Biochemist: The target is a tail fiber assembly protein: MSTLYAVIENGVVVNTIVYDGEAELDIFDNQQLVSISDTAAVSPGIGWLYSNGEFIAPPEPERQHEELVAEAEQIKQSLIDSSLASIDLIQLKLRAGRKLTPEETTRLNAVLDYVDAVSAVDTDAAPNIDWPEFPAAK

The starting antibody Fv is: VH: EVQLVESGAEVKKPGSSVKVSCKASGGTFFFIVISWVRQAPGQGLEWMGRIITGLGNTRYAQKFQGRVTITADESTSTAYMELSSLRSEDTAVYYCARPSRGLTRRGFDYWGQGTTVTVSS VL: QSALTQPASVSGSLGQSVTISCTGTSSDSGYMDRISWYQQHPGKAPNLMIYDTNRASGVSNRFSGSKSGNTASLTISGLQAEDEADYYCSSYGSYYTVVFGGGTKLTVL

Modelled complex:
Amino acid sequence: MSTLYAVIENGVVVNTIVYDGEAELDIFDNQQLVSISDTAAVSPGIGWLYSNGEFIAPPEPERQHEELVAEAEQIKQSLIDSSLASIDLIQLKLRAGRKLTPEETTRLNAVLDYVDAVSAVDTDAAPNIDWPEFPAAK
Amino acid sequence: EVQLVESGAEVKKPGSSVKVSCKASGGTFFFIVISWVRQAPGQGLEWMGRIITGLGNTRYAQKFQGRVTITADESTSTAYMELSSLRSEDTAVYYCARPSRGLTRRGFDYWGQGTTVTVSS
Amino acid sequence: QSALTQPASVSGSLGQSVTISCTGTSSDSGYMDRISWYQQHPGKAPNLMIYDTNRASGVSNRFSGSKSGNTASLTISGLQAEDEADYYCSSYGSYYTVVFGGGTKLTVL
Repeated sequence: MSTLYAVIENGVVVNTIVYDGEAELDIFDNQQLVSISDTAAVSPGIGWLYSNGEFIAPPEPERQHEELVAEAEQIKQSLIDSSLASIDLIQLKLRAGRKLTPEETTRLNAVLDYVDAVSAVDTDAAPNIDWPEFPAAK
Repeated sequence: EVQLVESGAEVKKPGSSVKVSCKASGGTFFFIVISWVRQAPGQGLEWMGRIITGLGNTRYAQKFQGRVTITADESTSTAYMELSSLRSEDTAVYYCARPSRGLTRRGFDYWGQGTTVTVSS
Repeated sequence: QSALTQPASVSGSLGQSVTISCTGTSSDSGYMDRISWYQQHPGKAPNLMIYDTNRASGVSNRFSGSKSGNTASLTISGLQAEDEADYYCSSYGSYYTVVFGGGTKLTVL
């Protein structure tokens, strides 16, 4: 009777095969065959760990969330940096002691309000974040 | 209201490149997602990639990685999609699309009219 | 990115309701939260109908979207002849990447 087997290499499932337990297989010396019970509550697949006679699912969900949060943090910083760069000339005028026009003052405050809003975004809500909209130029 | 207007139809030979433009009007062109979607005759929609304008950040579908380049020119409010090493199976209508809100995971409210690219000898 | 599976075709008679499904793979159920639906008539660009469970601006209340587990559904009630079109679902992946379903041809009998 043929059953499902996991091919294990260095503690990791690298393949699954249907095998009768008797035919000679072309596998490498560093590989191990382990029967997968067809009554098991869990069905291991490629990428699972095998340790001490047990199959262990990879920790996908929590790792994925950390990566999504890191993505969101990168976007957050990029939005802040690019927004501030968009008013570099206004910032230079202020450092030089020049008076801004009413239009420049409005733009400065709109961009600073945007930076505040972006800074307040909770990146733990990743991937479902709706970023604030950049203020339209007048 | 936002409008996306694409460049005109193109006929190309295998092995060449095509660059399609998508001019946006009626909204901000900063920190928005512009996606490129193609559709071969009689086939479904296929997402090719996107750019986040203002940041220049791009992502491409694996199928097109290495052949597609998406760019944006904020001064003209125009996005571009260039597809190289063209094959007959690249014959399709190419759309640009974006959400109504800038950087969001909502659907694409605005679509270009589509650019027909025909690849034949 | 997960594949999105749609039926190739569905049909319904004038005035009836139909439901079109969009199912992610079982391993990707956690990323089905931002499903959108598009209607496309021959020779035209797609038109956004539903984003998440919300109707896009100007879309008739005959169109509704829902989600249960790993399956999103588009329901069209009171079928009209102009509803005959192709319908696509889409989902987001990481970094604002997108995948489309294979599409469903709706025939109004």

Structural biologist: All the structures here are computed, so every effect on binding is a prediction rather than a measurement.

Biochemist: Numbering sequentially along the binder's heavy (HC) and light (LC) chains, what does LC S94G do?

Structural biologist: This CDR-L3 serine grazes target L68 and E71. Predicted binding is essentially unchanged, so the start remains our reference, the design to beat. The binder shifts, bringing the glycine near target P127 and N128. HC R105 gains a salt bridge to target D130, perhaps offset by LC Y96 losing its hydrogen bond to target W131.

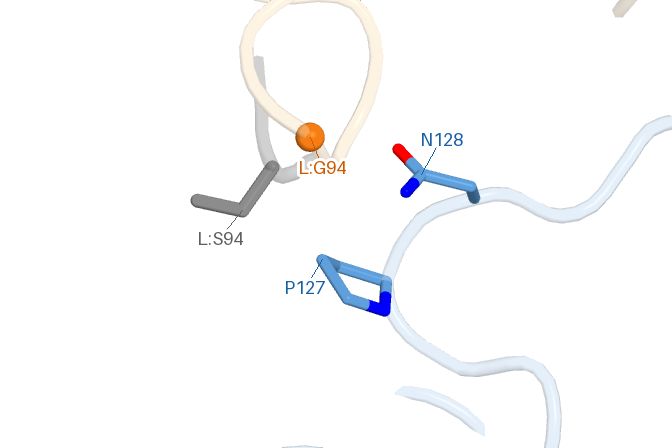
LC S94G near target P127 and N128, with old side chains gray, new ones orange and target residues blue. Here and below, any dashes link polar atoms that lie close in one sampled model; the discussion ignores those that don't recur across predictions.

Biochemist: What about HC R101L + LC D33T?

Structural biologist: HC R101, in CDR-H3, brushes target W131 and E133, while LC D33, in CDR-L1, hydrogen-bonds to target N128. The predicted loss is large. The binder cannot be placed reliably, so contacts cannot tell us which substitution is responsible.

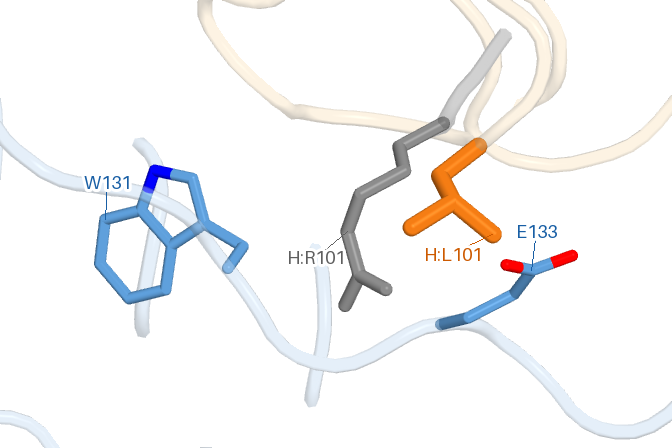
HC R101L beside target W131 and E133.

Biochemist: And HC L103I?

Structural biologist: That CDR-H3 leucine rests against target L79 and W131. The design ranks about level with the reference, so leucine stays. Isoleucine reaches the same partners, suggesting that either aliphatic shape suits this hydrophobic patch.

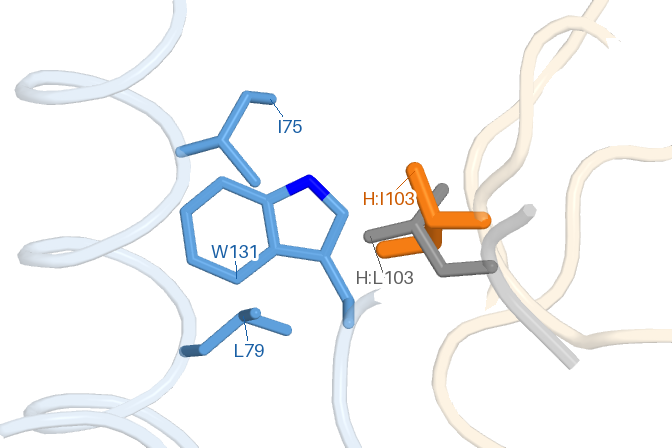
HC L103I with target I75, L79 and W131.

Biochemist: How does HC L55Y + HC G102F + HC R105H + LC Y31W fare?

Structural biologist: HC L55 lies against target S78 and L79, HC G102 skims target E133, and HC R105 leans on target P127. LC Y31 has no consistent partner. Predicted binding is far weaker, and no dependable pose emerges. The bulkier rings might crowd the interface, but that is conjecture.

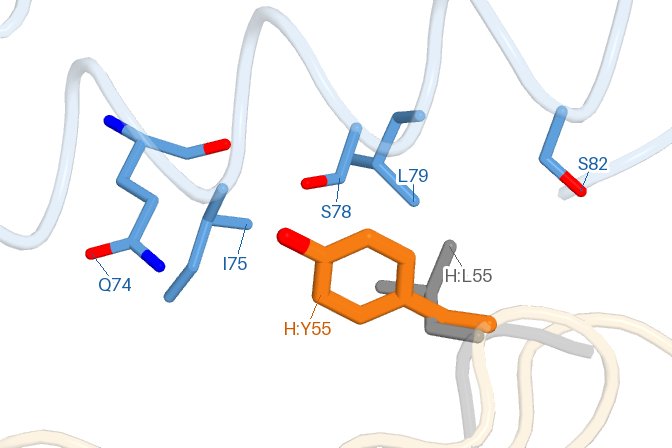
HC L55Y, overlaid on the reference pose, near target S78, L79 and S82.

Biochemist: What happens with HC R101G + HC T104S + LC Y95I + LC Y96F?

Structural biologist: HC R101 lightly touches target W131 and E133, and HC T104 grazes target D130. LC Y95 contacts target E71 and I75, with hydrogen bonds to E71 and Q74. LC Y96 meets target I75 and hydrogen-bonds to W131.

The modelled interface improves, making this the reference. In a shifted pose, LC I95 covers target E71, A72 and I75, and LC F96 sits against target I75 and W131. The backbones of HC L103 and HC S104 hydrogen-bond to target E133, while HC R105 engages target D130 and the I129 backbone. Nonpolar packing on the helix and a better-seated CDR-H3 may both help, though no substitution can be credited alone.

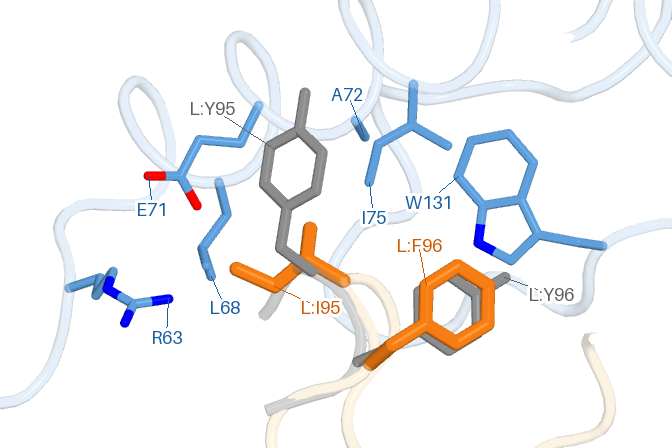
LC Y95I + LC Y96F among target E71, A72, I75 and W131.

Biochemist: From there, what does HC L55I + LC R34Y do?

Structural biologist: HC L55 contacts target S78 and L79, and LC R34 forms a salt bridge with target D130. This design ranks lower. Isoleucine keeps leucine's partners, but tyrosine finds no lasting contact, and the pose shifts, costing CDR-H3 hydrogen bonds to target E133 and I129. The missing charge pair is a plausible cause.

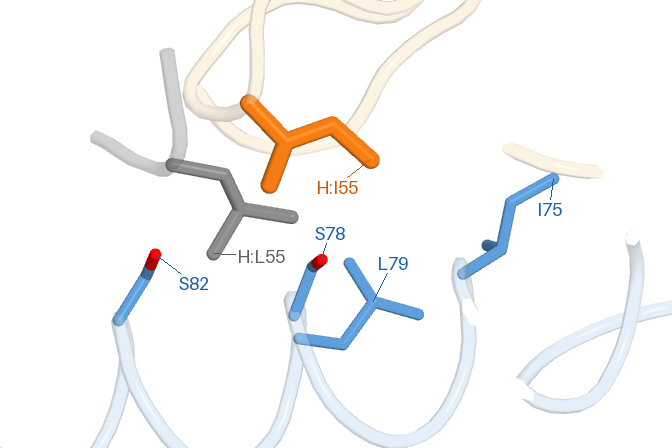
HC L55I beside target S78 and L79.

Biochemist: And HC S104T + HC R105Y + LC S26F + LC S94I?

Structural biologist: HC S104 hydrogen-bonds to target E133, HC R105 holds target I129 and D130, and LC S26 hydrogen-bonds to target E62. LC S94 nestles against target P127 and I129, with hydrogen bonds to P127 and W131. Predicted binding is much weaker. LC I94 now meets target L68, and the other substituted residues lose steady contact. The binder's hold on the target loop appears to unravel.

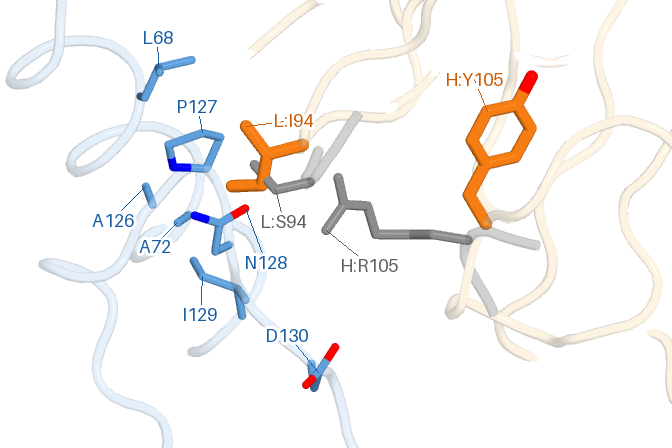
LC S94I + HC R105Y with target L68, P127, I129 and D130.

Biochemist: What about HC F31S + HC R59K + HC L103Q + HC S104E?

Structural biologist: HC F31 touches target L79, S82, Y114 and F134, and HC R59 pairs with target E71. HC L103 covers target L79 and W131 and, like HC S104, bonds through its backbone to target E133. The design ranks far lower, without a trustworthy pose. Polar groups on the hydrophobic patch and a glutamate near target E133 could both be costly.

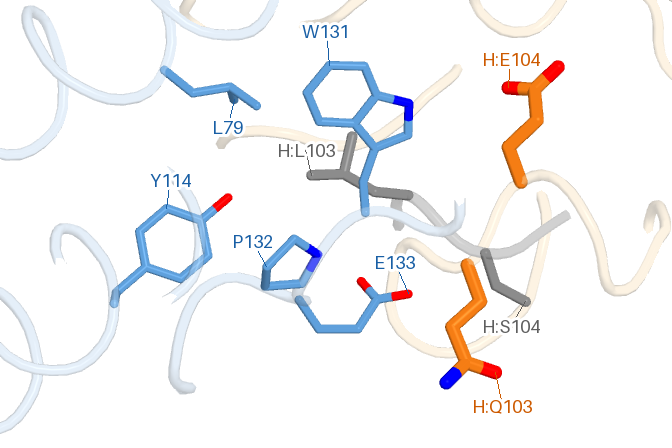
HC L103Q + HC S104E, overlaid on the reference pose, near target L79, W131 and E133.

Biochemist: How does LC S94G behave in the current reference?

Structural biologist: Here the serine sits against target P127 and I129, hydrogen-bonded to P127 and W131. There is a predicted gain, and this becomes the reference. Glycine bonds to both P127 and W131 using only its backbone, which may allow an easier fit against the target loop. The same substitution was neutral earlier, so its value evidently depends on its surroundings.

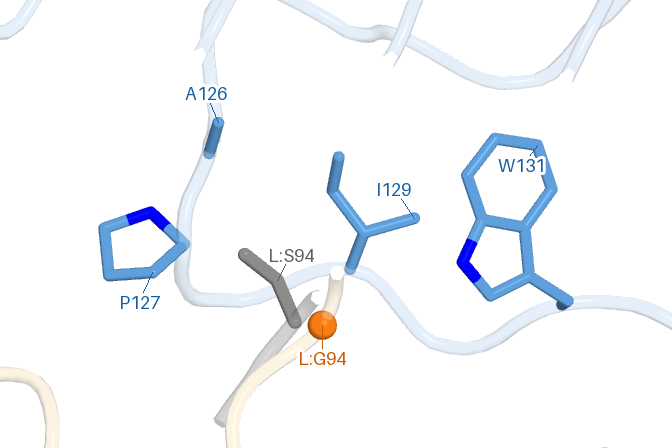
LC S94G beside target P127, I129 and W131.

Biochemist: What does HC R59H change?

Structural biologist: This CDR-H2 arginine lies along target E71 and forms a salt bridge with it, despite the like charge of target R63 nearby. The substitution is predicted to impair binding. Histidine makes only a hydrogen bond to E71, probably a poor exchange for arginine's reach and charge.

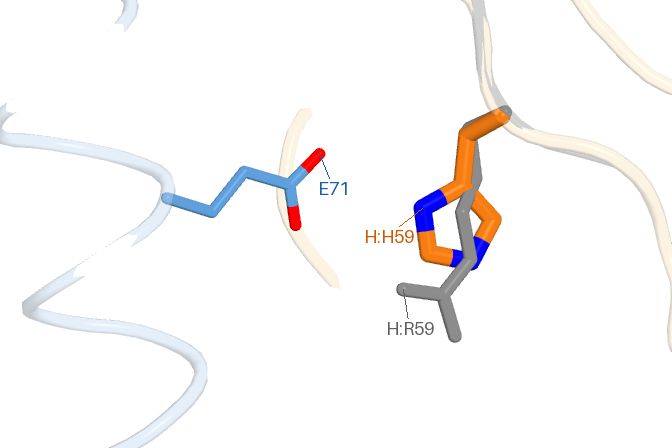
HC R59H facing target E71.

Biochemist: And HC F31I + LC S29V?

Structural biologist: HC F31, in CDR-H1, contacts target L79, S82, Y114 and F134, while LC S29 has no regular partner. Predicted binding is stronger, and both substitutions join the reference. Isoleucine keeps target L79 and F134, HC F30 gains target S82 and S86, and the HC G54 backbone hydrogen-bonds to target S82. The smaller side chain may let its neighbours settle closer. LC V29 still makes no steady contact, but an indirect contribution remains possible.

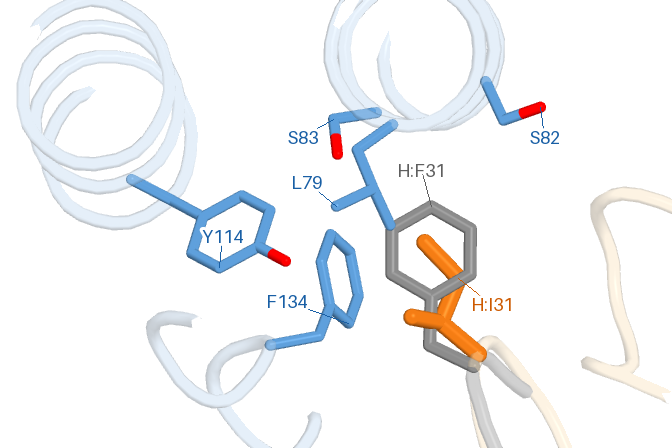
HC F31I among target L79, S82, Y114 and F134.

Biochemist: What comes of HC R50L + HC L103N + HC S104R + LC D28L?

Structural biologist: HC R50 and LC D28 only skim target I75 and P61, respectively. HC L103 rests on target L79 and W131, and its backbone and that of HC S104 bond to target E133. The result is a large predicted loss, with no reliable placement. A polar residue at HC 103 is again a suspect, though it is not isolated.

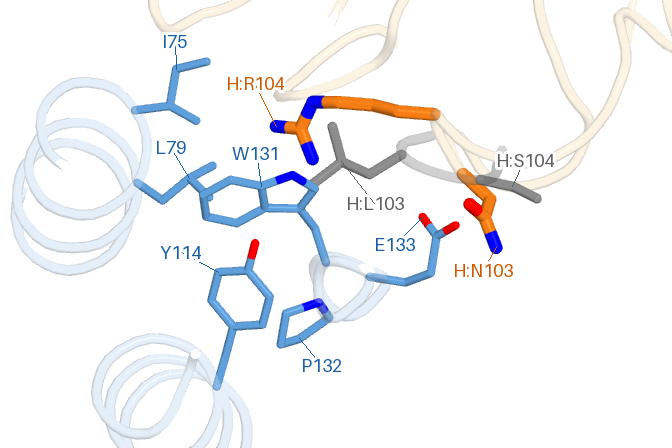
HC L103N + HC S104R, overlaid on the reference pose, near target L79, W131 and E133.

Biochemist: What does LC R34Y do alone?

Structural biologist: The arginine pairs with target D130. The modelled interface deteriorates. Tyrosine scarcely reaches the aspartate, supporting the idea that the lost salt bridge also hurt when this substitution accompanied HC L55I.

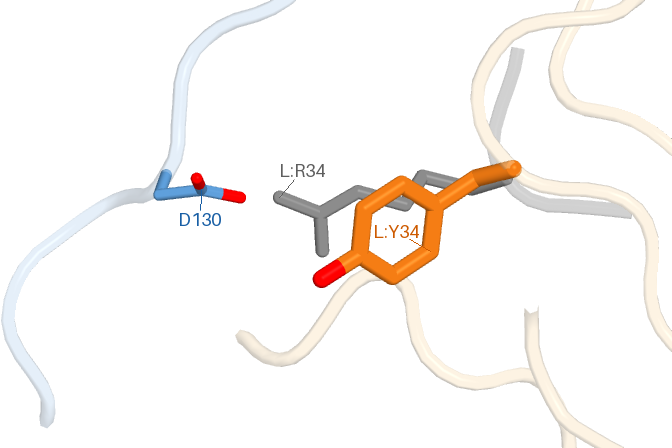
LC R34Y near target D130.

Biochemist: And HC L103Y?

Structural biologist: Leucine covers target L79 and W131, with its backbone bonded to target E133. Predicted binding is far weaker. Tyrosine keeps the hydrophobic partners and adds hydrogen bonds to target Y114 and the P132 backbone. However, the E133 bond disappears, as does the one between HC G54 and target S82. The larger ring may displace the surrounding interface, outweighing its new contacts.

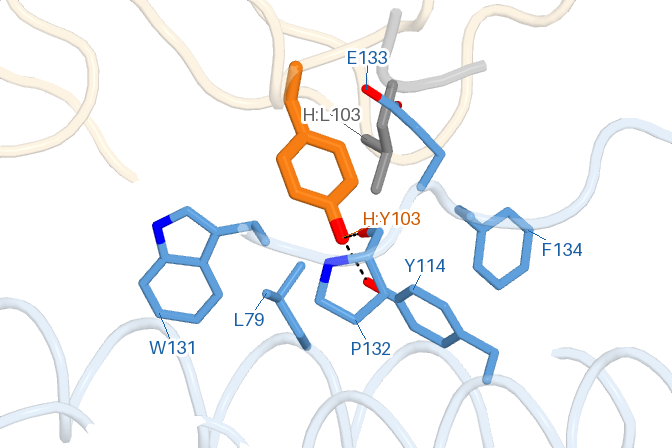
HC L103Y among target L79, Y114, W131 and P132.

Biochemist: How about LC D33N + LC F96V?

Structural biologist: LC D33 leans on target N128, and LC F96 on target W131. The design ranks lower. Asparagine retains N128, but valine loses W131, although LC I95 picks up that contact. CDR-H2 also loses packing against target E71 and I75. Valine may be too short to replace the ring, though the lost charge could matter too.

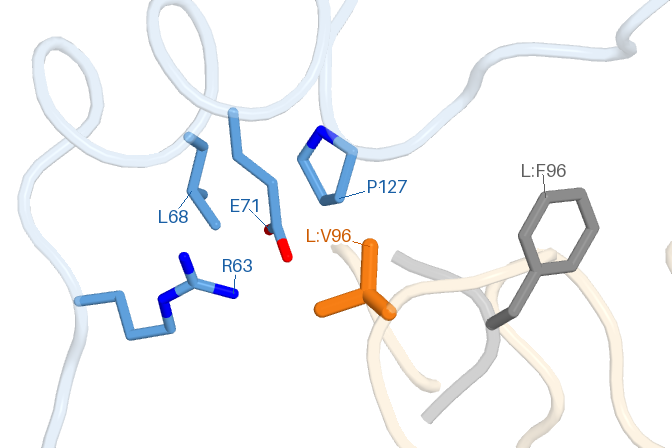
LC F96V with target R63, L68, E71 and P127.

Biochemist: Which design is best overall?

Structural biologist: The one carrying HC F31I + HC R101G + HC T104S + LC S29V + LC S94G + LC Y95I + LC Y96F. It ranks far higher than the start, and its interface is modelled with confidence: VH: EVQLVESGAEVKKPGSSVKVSCKASGGTFFIIVISWVRQAPGQGLEWMGRIITGLGNTRYAQKFQGRVTITADESTSTAYMELSSLRSEDTAVYYCARPSGGLSRRGFDYWGQGTTVTVSS VL: QSALTQPASVSGSLGQSVTISCTGTSSDVGYMDRISWYQQHPGKAPNLMIYDTNRASGVSNRFSGSKSGNTASLTISGLQAEDEADYYCSSYGGIFTVVFGGGTKLTVL

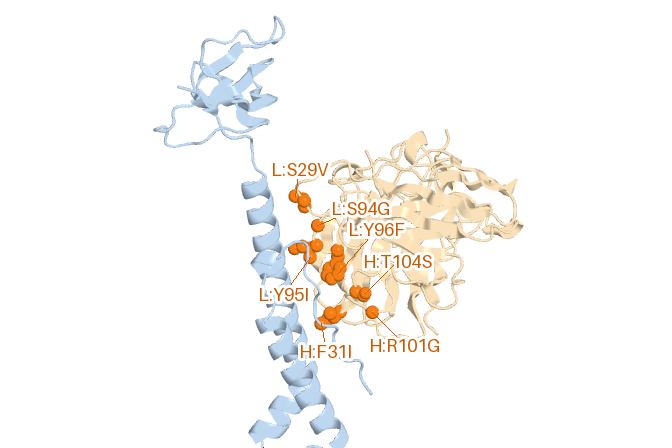
The final complex, with the target pale blue, the binder pale orange and side chains that differ from the start as orange spheres.

Biochemist: So what does this target want from a binder?

Structural biologist: The predictions favor moderately sized hydrophobic side chains around target L79, W131 and F134: leucine or isoleucine at HC 103, with HC I31 and HC L55, supported by aromatic HC F30. They also favor LC I95 against target I75 and LC F96 against target W131, although these two and HC I31 arrived alongside other substitutions.

For the acidic residues, they favor arginines: HC R59 at target E71, and HC R105 and LC R34 at target D130. The HC 102–104 backbone should stay within hydrogen-bonding reach of target E133, and glycine suits LC 94 once it lies against the target loop.

They argue against giving up those salt bridges or placing tyrosine at HC 103 and, less certainly, against polar residues at HC 103 or a small side chain at LC 96.